Target, a bacterial UPF0033 domain-containing protein (possibly a single domain of it): MEMFRTLDIRGLSFFKAFQLASDEFRRIKKNGILELIVDKKKNFTEDFSKWAKSQGCKISDIEDDHRMVRLFIRKGSRVVKA

Starting design, a 66-residue minibinder: EANYATKEARRREELSVLLVSEFLEVFGPDGKIPREEVLEMIELAEENGTQSPAARAALARAKRML

The predicted pose of the binder on its target:
């Protein structure tokens, strides 16, 4: 399994982006990183932050430039069960 | 053969239930999910089957968001 995966979800609806991100994150090893490339015009950062929190994780880094935002979520950075 | 087809169908249905349930749990309480997103969620659930009680419940919850 991979320790680092990149997923480009620009141009997708949020539900489709969520479907792809959730599926890819399940396949990443503990302590691995999922990078999401999102559109600046969509407020995906807040939404994916909420999702990461629900998984016991958080966005570990954000790289923002004038065209796109890159979100980094590390698996196992914070594990909260039930 | 029938056991294989049933197992695959059940697996797809279970994954659909997990995805829909997770989405609604995280994003449903905060307010409006856009209608387009709800329709995509319903389409996914219907494509993957709604024979189990859990799948029917997930679909019903998604439809209430319309």
């Amino acid at each position: 399994m991979e320790m680092f995966r990149t997923l480009d979800i620009r141009g997708l609806s949020f539900f489709k982006a969520f479907q792809l991100a959730s599926d890819e994150f399940r396949r990443i090893k503990k302590n691995g990183i999922l990078e999401l490339i999102v559109d600046k015009k969509k407020n995906f950062t807040e939404d994916f932050s909420k999702w990461a929190k629900s998984q016991g994780c958080k966005i570990s880094d954000i790289e923002d430039d004038h065209r796109m935002v890159r979100l980094f979520i590390r698996k196992g950075s914070r594990v909260v069960k039930a | 053969e029938a056991n294989y087809a049933t197992k695959e169908a059940r697996r797809r249905e279970e994954l659909s239930v997990l995805l829909v349930s997770e989405f609604l749990e995280v994003f449903g309480p905060d307010g409006k999910i856009p209608r387009e997103e709800v329709l995509e969620m319903i389409e996914l659930a219907e494509e993957n089957g709604t024979q189990s009680p859990a799948a029917r419940a997930a679909l019903a919850r998604a439809k209430r968001m319309l």

The site on the target was mostly helical. It combined the aromatic residues Phe14, Phe15, Phe18 and Trp51, the polar Gln19, Ser22, Ser54 and Gln55, and the charged Lys16, Asp23, Arg26, Asp47 and Lys50, along with Ser13 in a loop. The starting binder met it with Leu19, Glu22, Phe23, Val26, Phe27 and Asp30 from its first helix, and Glu37, Glu40, Met41 and Leu44 from its second.

All structures were predicted, and every outcome came from comparing computed interface scores, with nothing measured. Each variant was built on and judged against the reference, meaning the best design up to that point.

Round 1 put tyrosine in place of Glu40 and leucine in place of Met41, both on the binder's second helix. The calculation disfavored the pair. In the reference, Glu40 hydrogen-bonded to target Ser13 and Met41 rested against target Phe15. The variant could not be placed reliably on the target, so its contacts were unknown, and the cost could not be assigned to either mutation.

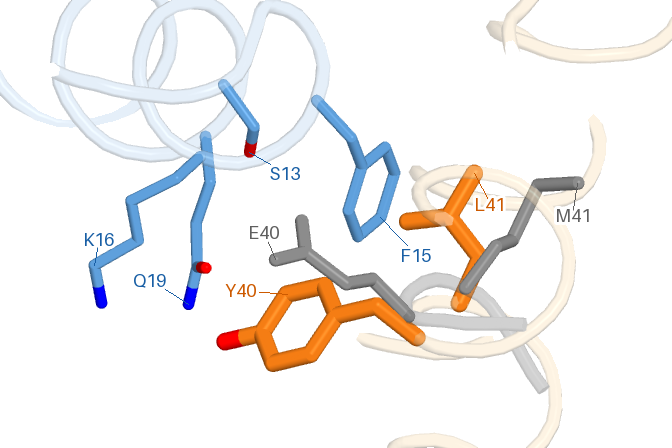
Tyrosine in place of Glu40 and leucine in place of Met41, overlaid on the earlier pose near target Ser13, Phe15, Lys16 and Gln19, with old side chains gray, new ones orange and target residues blue. Each close-up shows one of several predicted models, with close polar atoms joined by dashes; only those that persist from model to model count as bonds in the text.

Round 2 combined alanine in place of Phe23 with asparagine in place of Glu37, and was inferior by the score. Binder Phe23 had lain against target Phe14, Phe15 and Phe18, while Glu37 had hydrogen-bonded to the backbone of target Phe14 and Phe15. No dependable pose emerged. Shrinking a ring to a methyl group plausibly left the aromatic patch poorly covered, though this round did not separate the mutations.

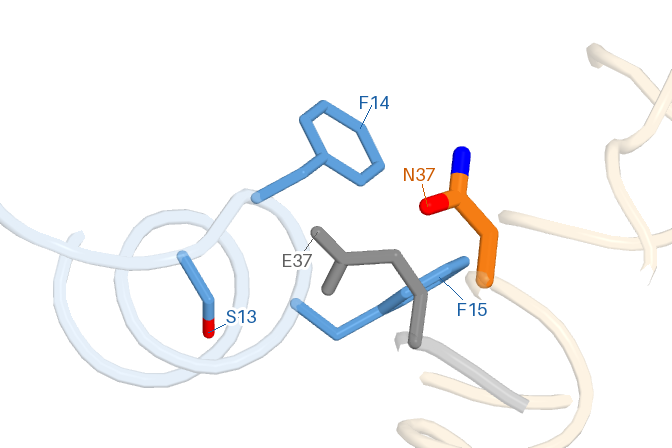
Asparagine in place of Glu37, with target Ser13, Phe14 and Phe15.

In round 3, phenylalanine in place of Leu44 was favored by the calculation and became part of the reference. On the second helix, the leucine had touched only target Phe15, whereas the ring reached Gln19 as well. A broader, flatter side chain probably covered this surface better, even though binder Glu37 stopped packing against target Phe15.

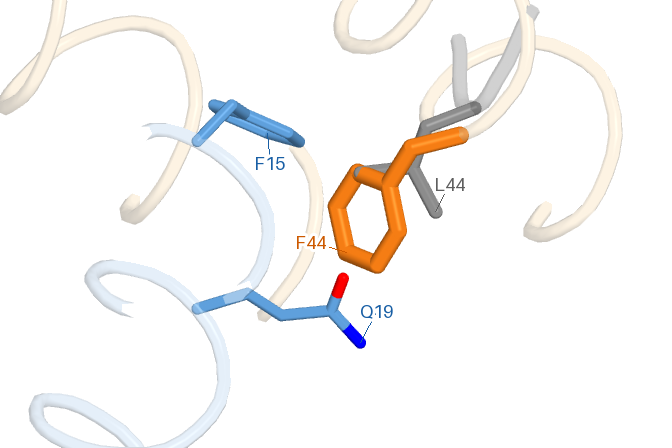
Phenylalanine in place of Leu44, with target Phe15 and Gln19.

Round 4 tried tyrosine in place of Leu15 on the first helix and scored about level with the reference, which was kept. The leucine had made no consistent contact with the target. The tyrosine lay against target Asp23 and Arg26 and hydrogen-bonded to Asp23, but these added contacts brought no clear predicted benefit.

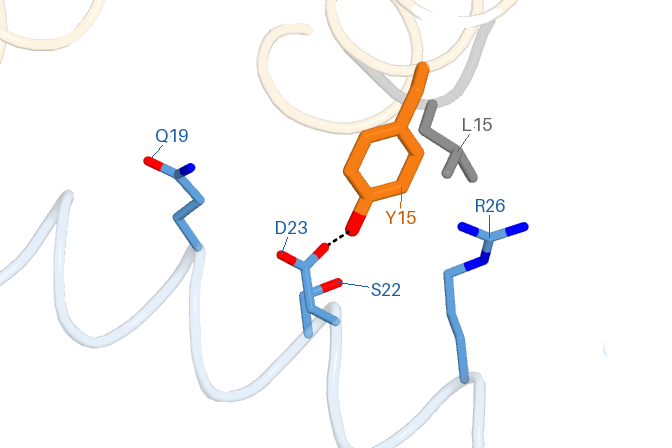
Tyrosine in place of Leu15, with target Gln19, Ser22, Asp23 and Arg26.

Valine in place of Phe44, in round 5, was strongly disfavored. Without the ring that had covered target Phe15 and Gln19, the prediction did not settle on a trustworthy arrangement. Valine is hydrophobic but short and branched close to the backbone, so it likely lacked the reach this position needed.

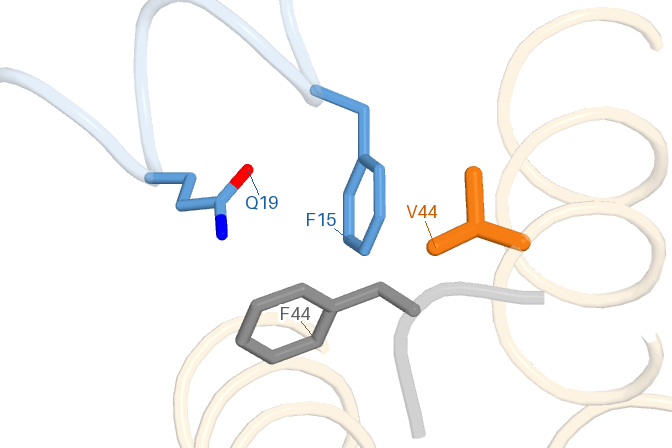
Valine in place of Phe44, with target Phe15 and Gln19.

Round 6 introduced alanine in place of Val26 and lysine in place of Glu37, and the result was far inferior by the score. Ala26 touched target Trp51 where the valine had touched Lys50. Lys37 stayed against target Phe14 and formed a salt bridge with Asp47, but lacked the glutamate's backbone hydrogen bonds. Binder Glu22 also lost its hydrogen bonds to target Trp51 and Gln55. The new ion pair apparently could not offset the wider disturbance.

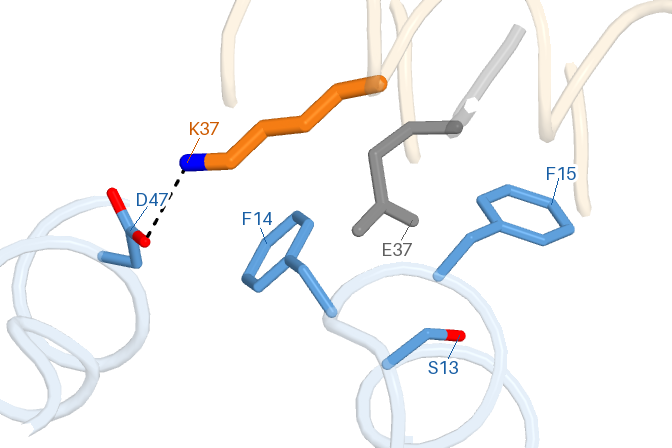
Lysine in place of Glu37, with target Ser13, Phe14, Phe15 and Asp47.

Round 7 set tryptophan in place of Glu22 and lysine in place of Phe23. The calculation disfavored this heavily. In the reference, Glu22 leaned on target Phe18, paired with Arg26 and hydrogen-bonded to Trp51 and Gln55, while Phe23 met the target's phenylalanine cluster. The variant's placement was uncertain. Either a bulky ring in the polar network or a charge among the aromatics could have been responsible.

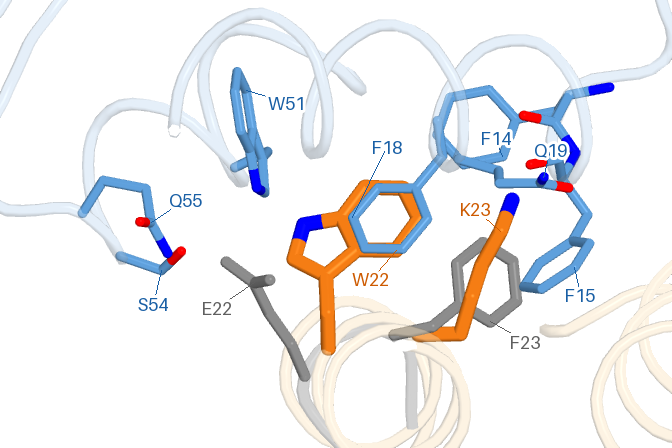
Tryptophan in place of Glu22 and lysine in place of Phe23, overlaid on the earlier pose near target Phe14, Phe15, Phe18, Gln19, Trp51, Ser54 and Gln55.

Round 8 put arginine in place of both Leu15 and Leu18 on the first helix. The variant was far superior by the score and became the reference. Leu15 had lacked a steady partner and Leu18 had only grazed target Arg26, but both arginines formed salt bridges with target Asp23. Arg18 also lay along target Arg26 despite their like charges, and binder Val26 gained contact with target Trp51. Long, positive side chains seemed well suited to reaching Asp23, although their separate shares were not resolved.

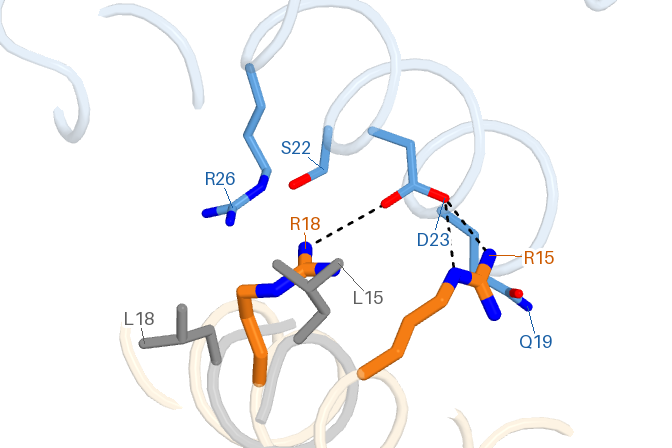
Arginine in place of Leu15 and of Leu18, with target Gln19, Ser22, Asp23 and Arg26.

In round 9, tryptophan in place of Arg15 together with arginine in place of Phe23 was strongly disfavored. The mutations removed a salt-bridge partner of target Asp23 and the ring facing target Phe14, Phe15 and Phe18. Either loss might have mattered, and the modelled complex was too uncertain to show what the new side chains did.

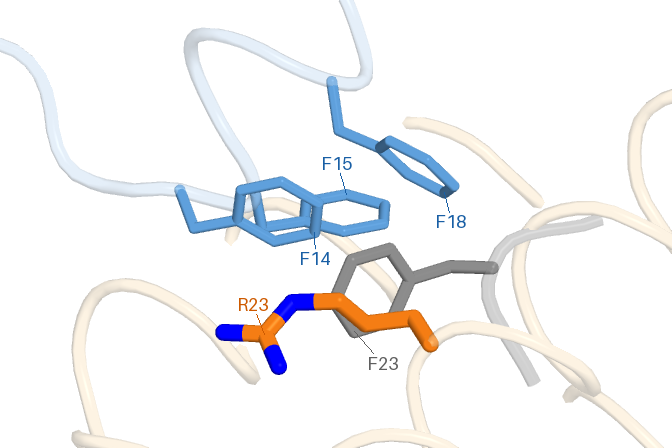
Arginine in place of Phe23, with target Phe14, Phe15 and Phe18.

Isoleucine in place of Leu19, in round 10, left the score essentially unchanged and was not carried forward. This first-helix leucine sat against target Phe18 and Gln19, and the isoleucine kept those contacts while adding Phe15. The position appeared to tolerate a different branching pattern in a nonpolar side chain of the same size.

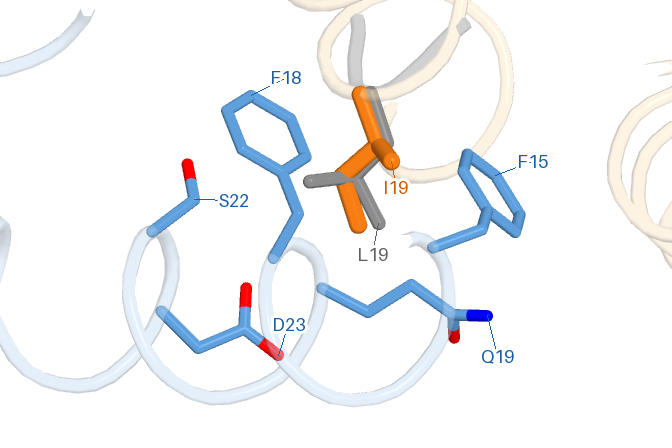
Isoleucine in place of Leu19, with target Phe15, Phe18, Gln19, Ser22 and Asp23.

Round 11 tested arginine in place of Leu19, which proved far inferior by the score. Arg19 kept contact with target Gln19 and formed a salt bridge with Asp23, but it left Phe18 and came close to the positive Arg26. Binder Arg18 lost its hold on target Asp23 and Arg26, and binder Glu22 traded its hydrogen bond to target Ser22 for a salt bridge with Arg26. The added arginine seemed to compete with its neighbor while giving up useful nonpolar packing.

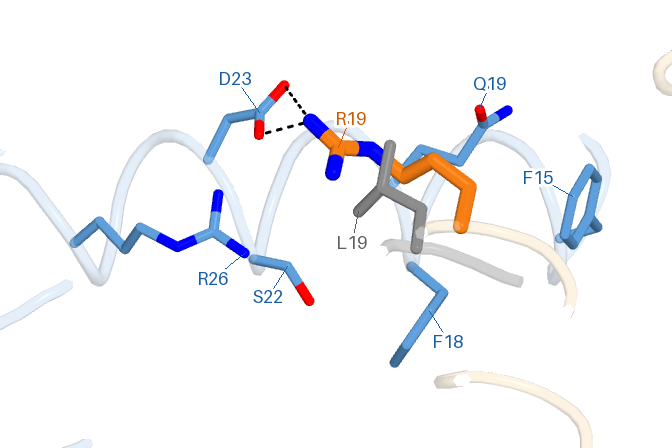
Arginine in place of Leu19, with target Phe15, Phe18, Gln19, Ser22, Asp23 and Arg26.

Round 12 paired glycine in place of Glu22 with arginine in place of Phe23, and the calculation disfavored it by a wide margin. Glycine only brushed target Phe18 and had no side chain to bond with Ser22, Trp51 or Gln55. Arg23 still lay against the target's phenylalanines and reached Asp47 with a salt bridge. However, binder Phe27 came away from target Phe14 and Phe18, and binder Asp30 lost its salt bridge to target Lys50. The first helix was probably seated less well, through either mutation or both.

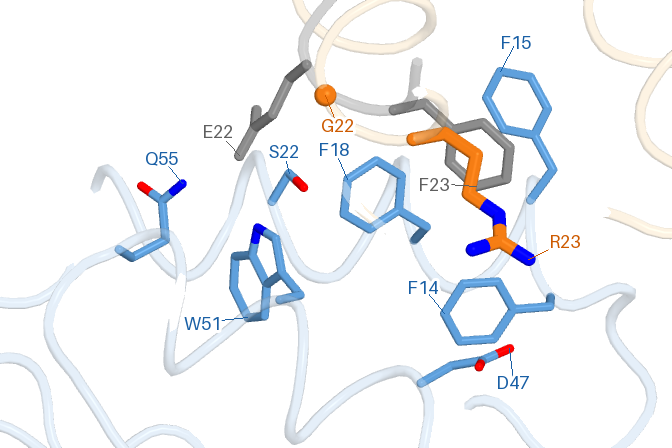
Glycine in place of Glu22 and arginine in place of Phe23, with target Phe14, Phe15, Phe18, Ser22, Asp47, Trp51 and Gln55.

With serine in place of Arg15 and isoleucine in place of Val20, round 13 came out far inferior by the score. Val20 had only skimmed target Phe15, and neither new residue held a steady contact. Target Asp23 lost its salt bridge to position 15 and also the one to the unchanged binder Arg18. This suggested that the arginines worked together, though a cost from Ile20 could not be excluded.

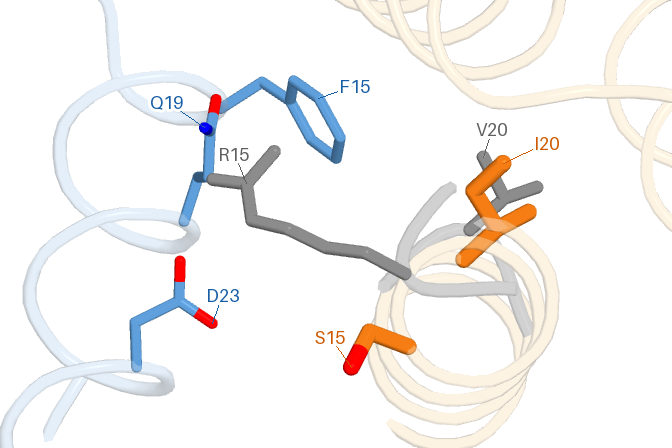
Serine in place of Arg15 and isoleucine in place of Val20, with target Phe15, Gln19 and Asp23.

Round 14 brought asparagine in place of Asp30 and tryptophan in place of Phe44. The pair was strongly disfavored. The neutral Asn30 made only glancing contact with target Lys50, where the aspartate had formed a salt bridge. Trp44 met target Phe15 and Gln19 as before, but binder Glu22 lost its packing against target Phe18 and its hydrogen bond to Gln55. The missing charge, the larger ring or both could have caused the decline.

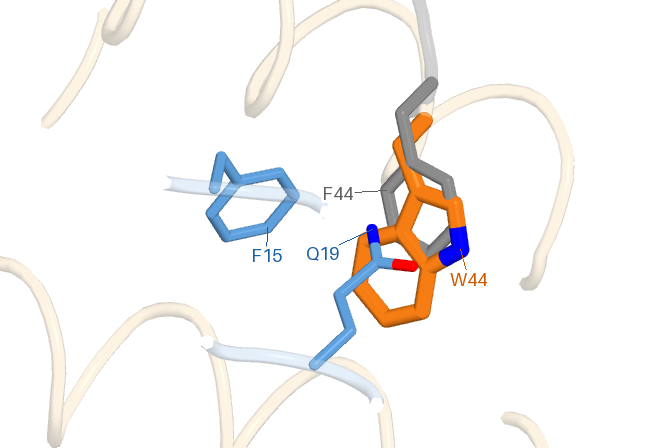
Tryptophan in place of Phe44, with target Phe15 and Gln19.

In round 15, tyrosine in place of Phe44 was inferior by the score. Both rings lay against target Phe15 and Gln19, so the contacts did not explain the difference. One possibility was that the added hydroxyl became partly buried without finding a partner.

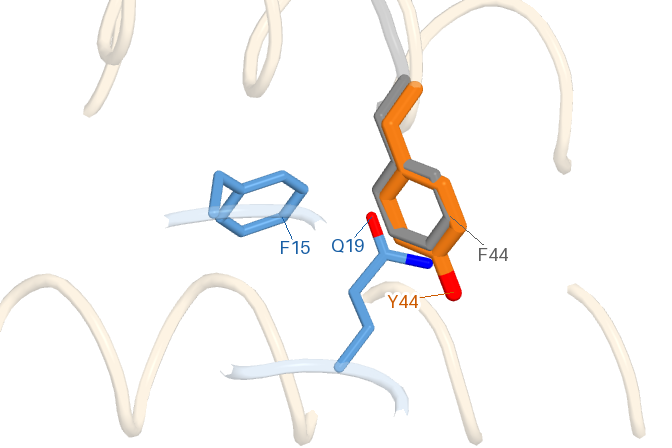
Tyrosine in place of Phe44, with target Phe15 and Gln19.

Round 16 used tyrosine in place of Arg18 and leucine in place of Met41, a combination the calculation disfavored. Tyr18 stayed against target Arg26 and removed the pairing of like charges, but gave up the salt bridge to Asp23. Leu41 touched target Phe15 just as methionine had. The lost ion pair was the more visible explanation, yet Leu41 had also been in the disfavored variant of round 1 and might have contributed.

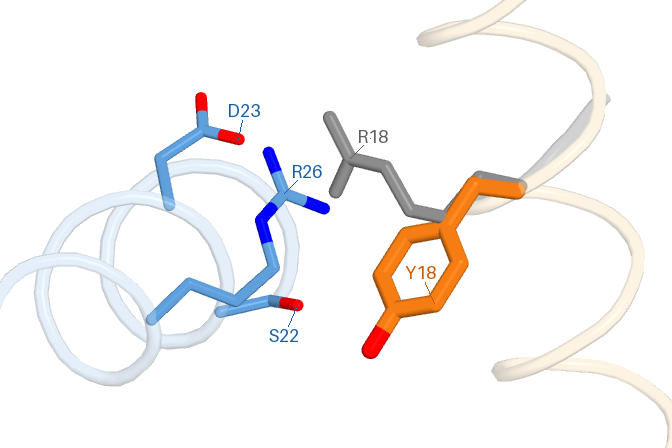
Tyrosine in place of Arg18, with target Ser22, Asp23 and Arg26.

Round 17 examined asparagine in place of Glu37 alone. It was neither favored nor disfavored, and the reference stood. The glutamate had packed against target Ser13 and Phe14 and hydrogen-bonded to the backbone of Phe14 and Phe15, whereas asparagine scarcely reached those phenylalanines. The hydrogen bonds therefore seemed to add little overall. This pointed to the loss of binder Phe23 as the likelier cause in round 2, although the reference had changed since then.

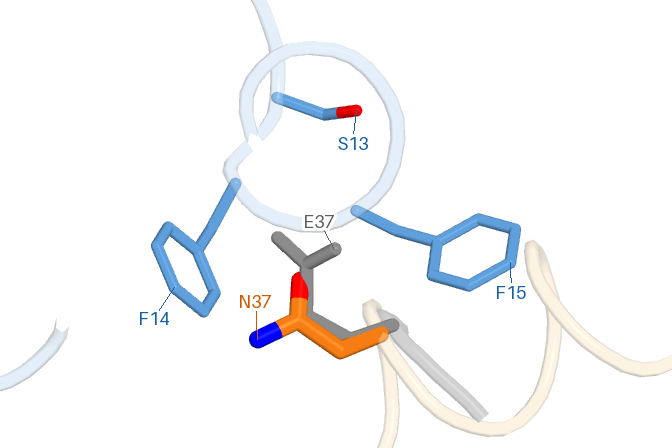
Asparagine in place of Glu37, with target Ser13, Phe14 and Phe15.

Round 18 put arginine in place of Glu25 and methionine in place of Glu37. The variant was superior by the score, and both mutations were kept. Position 25, on the first helix, had no steady target contact with either side chain. Met37 gave up the backbone hydrogen bonds and packed against target Phe14 and Phe15, while binder Phe27 lost contact with target Phe18. A flexible nonpolar chain plausibly suited those rings, but an indirect effect of the charge reversal at position 25 remained possible.

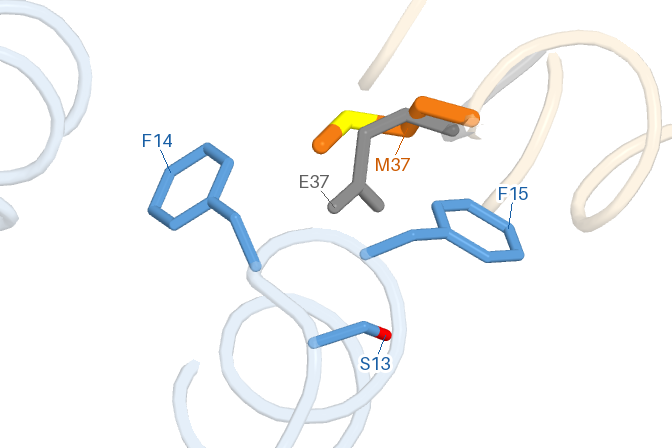
Methionine in place of Glu37, with target Ser13, Phe14 and Phe15.

That variant was the best overall and far superior to the start by the score, with a confidently predicted interface. It differed from the start in carrying Arg15, Arg18, Arg25, Met37 and Phe44.

Final design: EANYATKEARRREERSVRLVSEFLRVFGPDGKIPREMVLEMIEFAEENGTQSPAARAALARAKRML

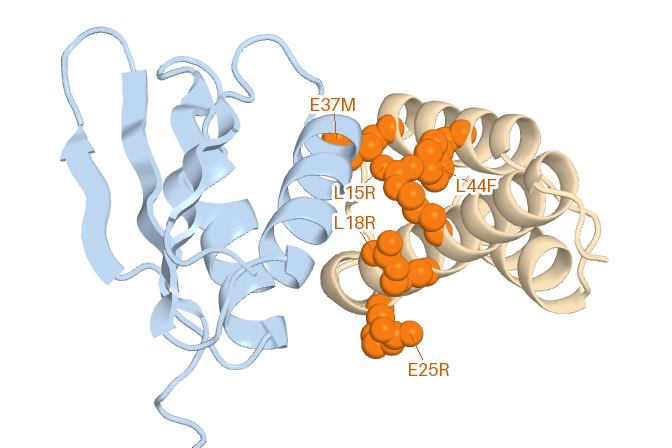
The whole final complex, with the target pale blue, the binder pale orange and the side chains that differ from the start as orange spheres.

Taken together, the predictions favored a binder that covered target Phe14, Phe15 and Phe18 with nonpolar side chains, supplied here by Leu19, Phe23, Phe27, Met37, Met41 and Phe44. Single mutations gave the clearest preferences: phenylalanine over leucine, valine or tyrosine at binder position 44, and leucine or isoleucine over arginine at 19. Every variant lacking Phe23 or Met41 was disfavored, though each carried a second mutation. Position 37 was more permissive, tolerating asparagine and faring better with methionine when Arg25 came with it.

Around that core, the predictions favored matched polar partners: binder Arg15 and Arg18 for target Asp23, binder Glu22 for target Ser22, Trp51 and Gln55, and binder Asp30 for target Lys50, all on the evidence of paired mutations. They argued against shrinking the aromatic anchors, removing those polar partners, or placing a positive charge at binder position 19 or 23. New salt bridges did not rescue variants in which neighboring contacts came apart.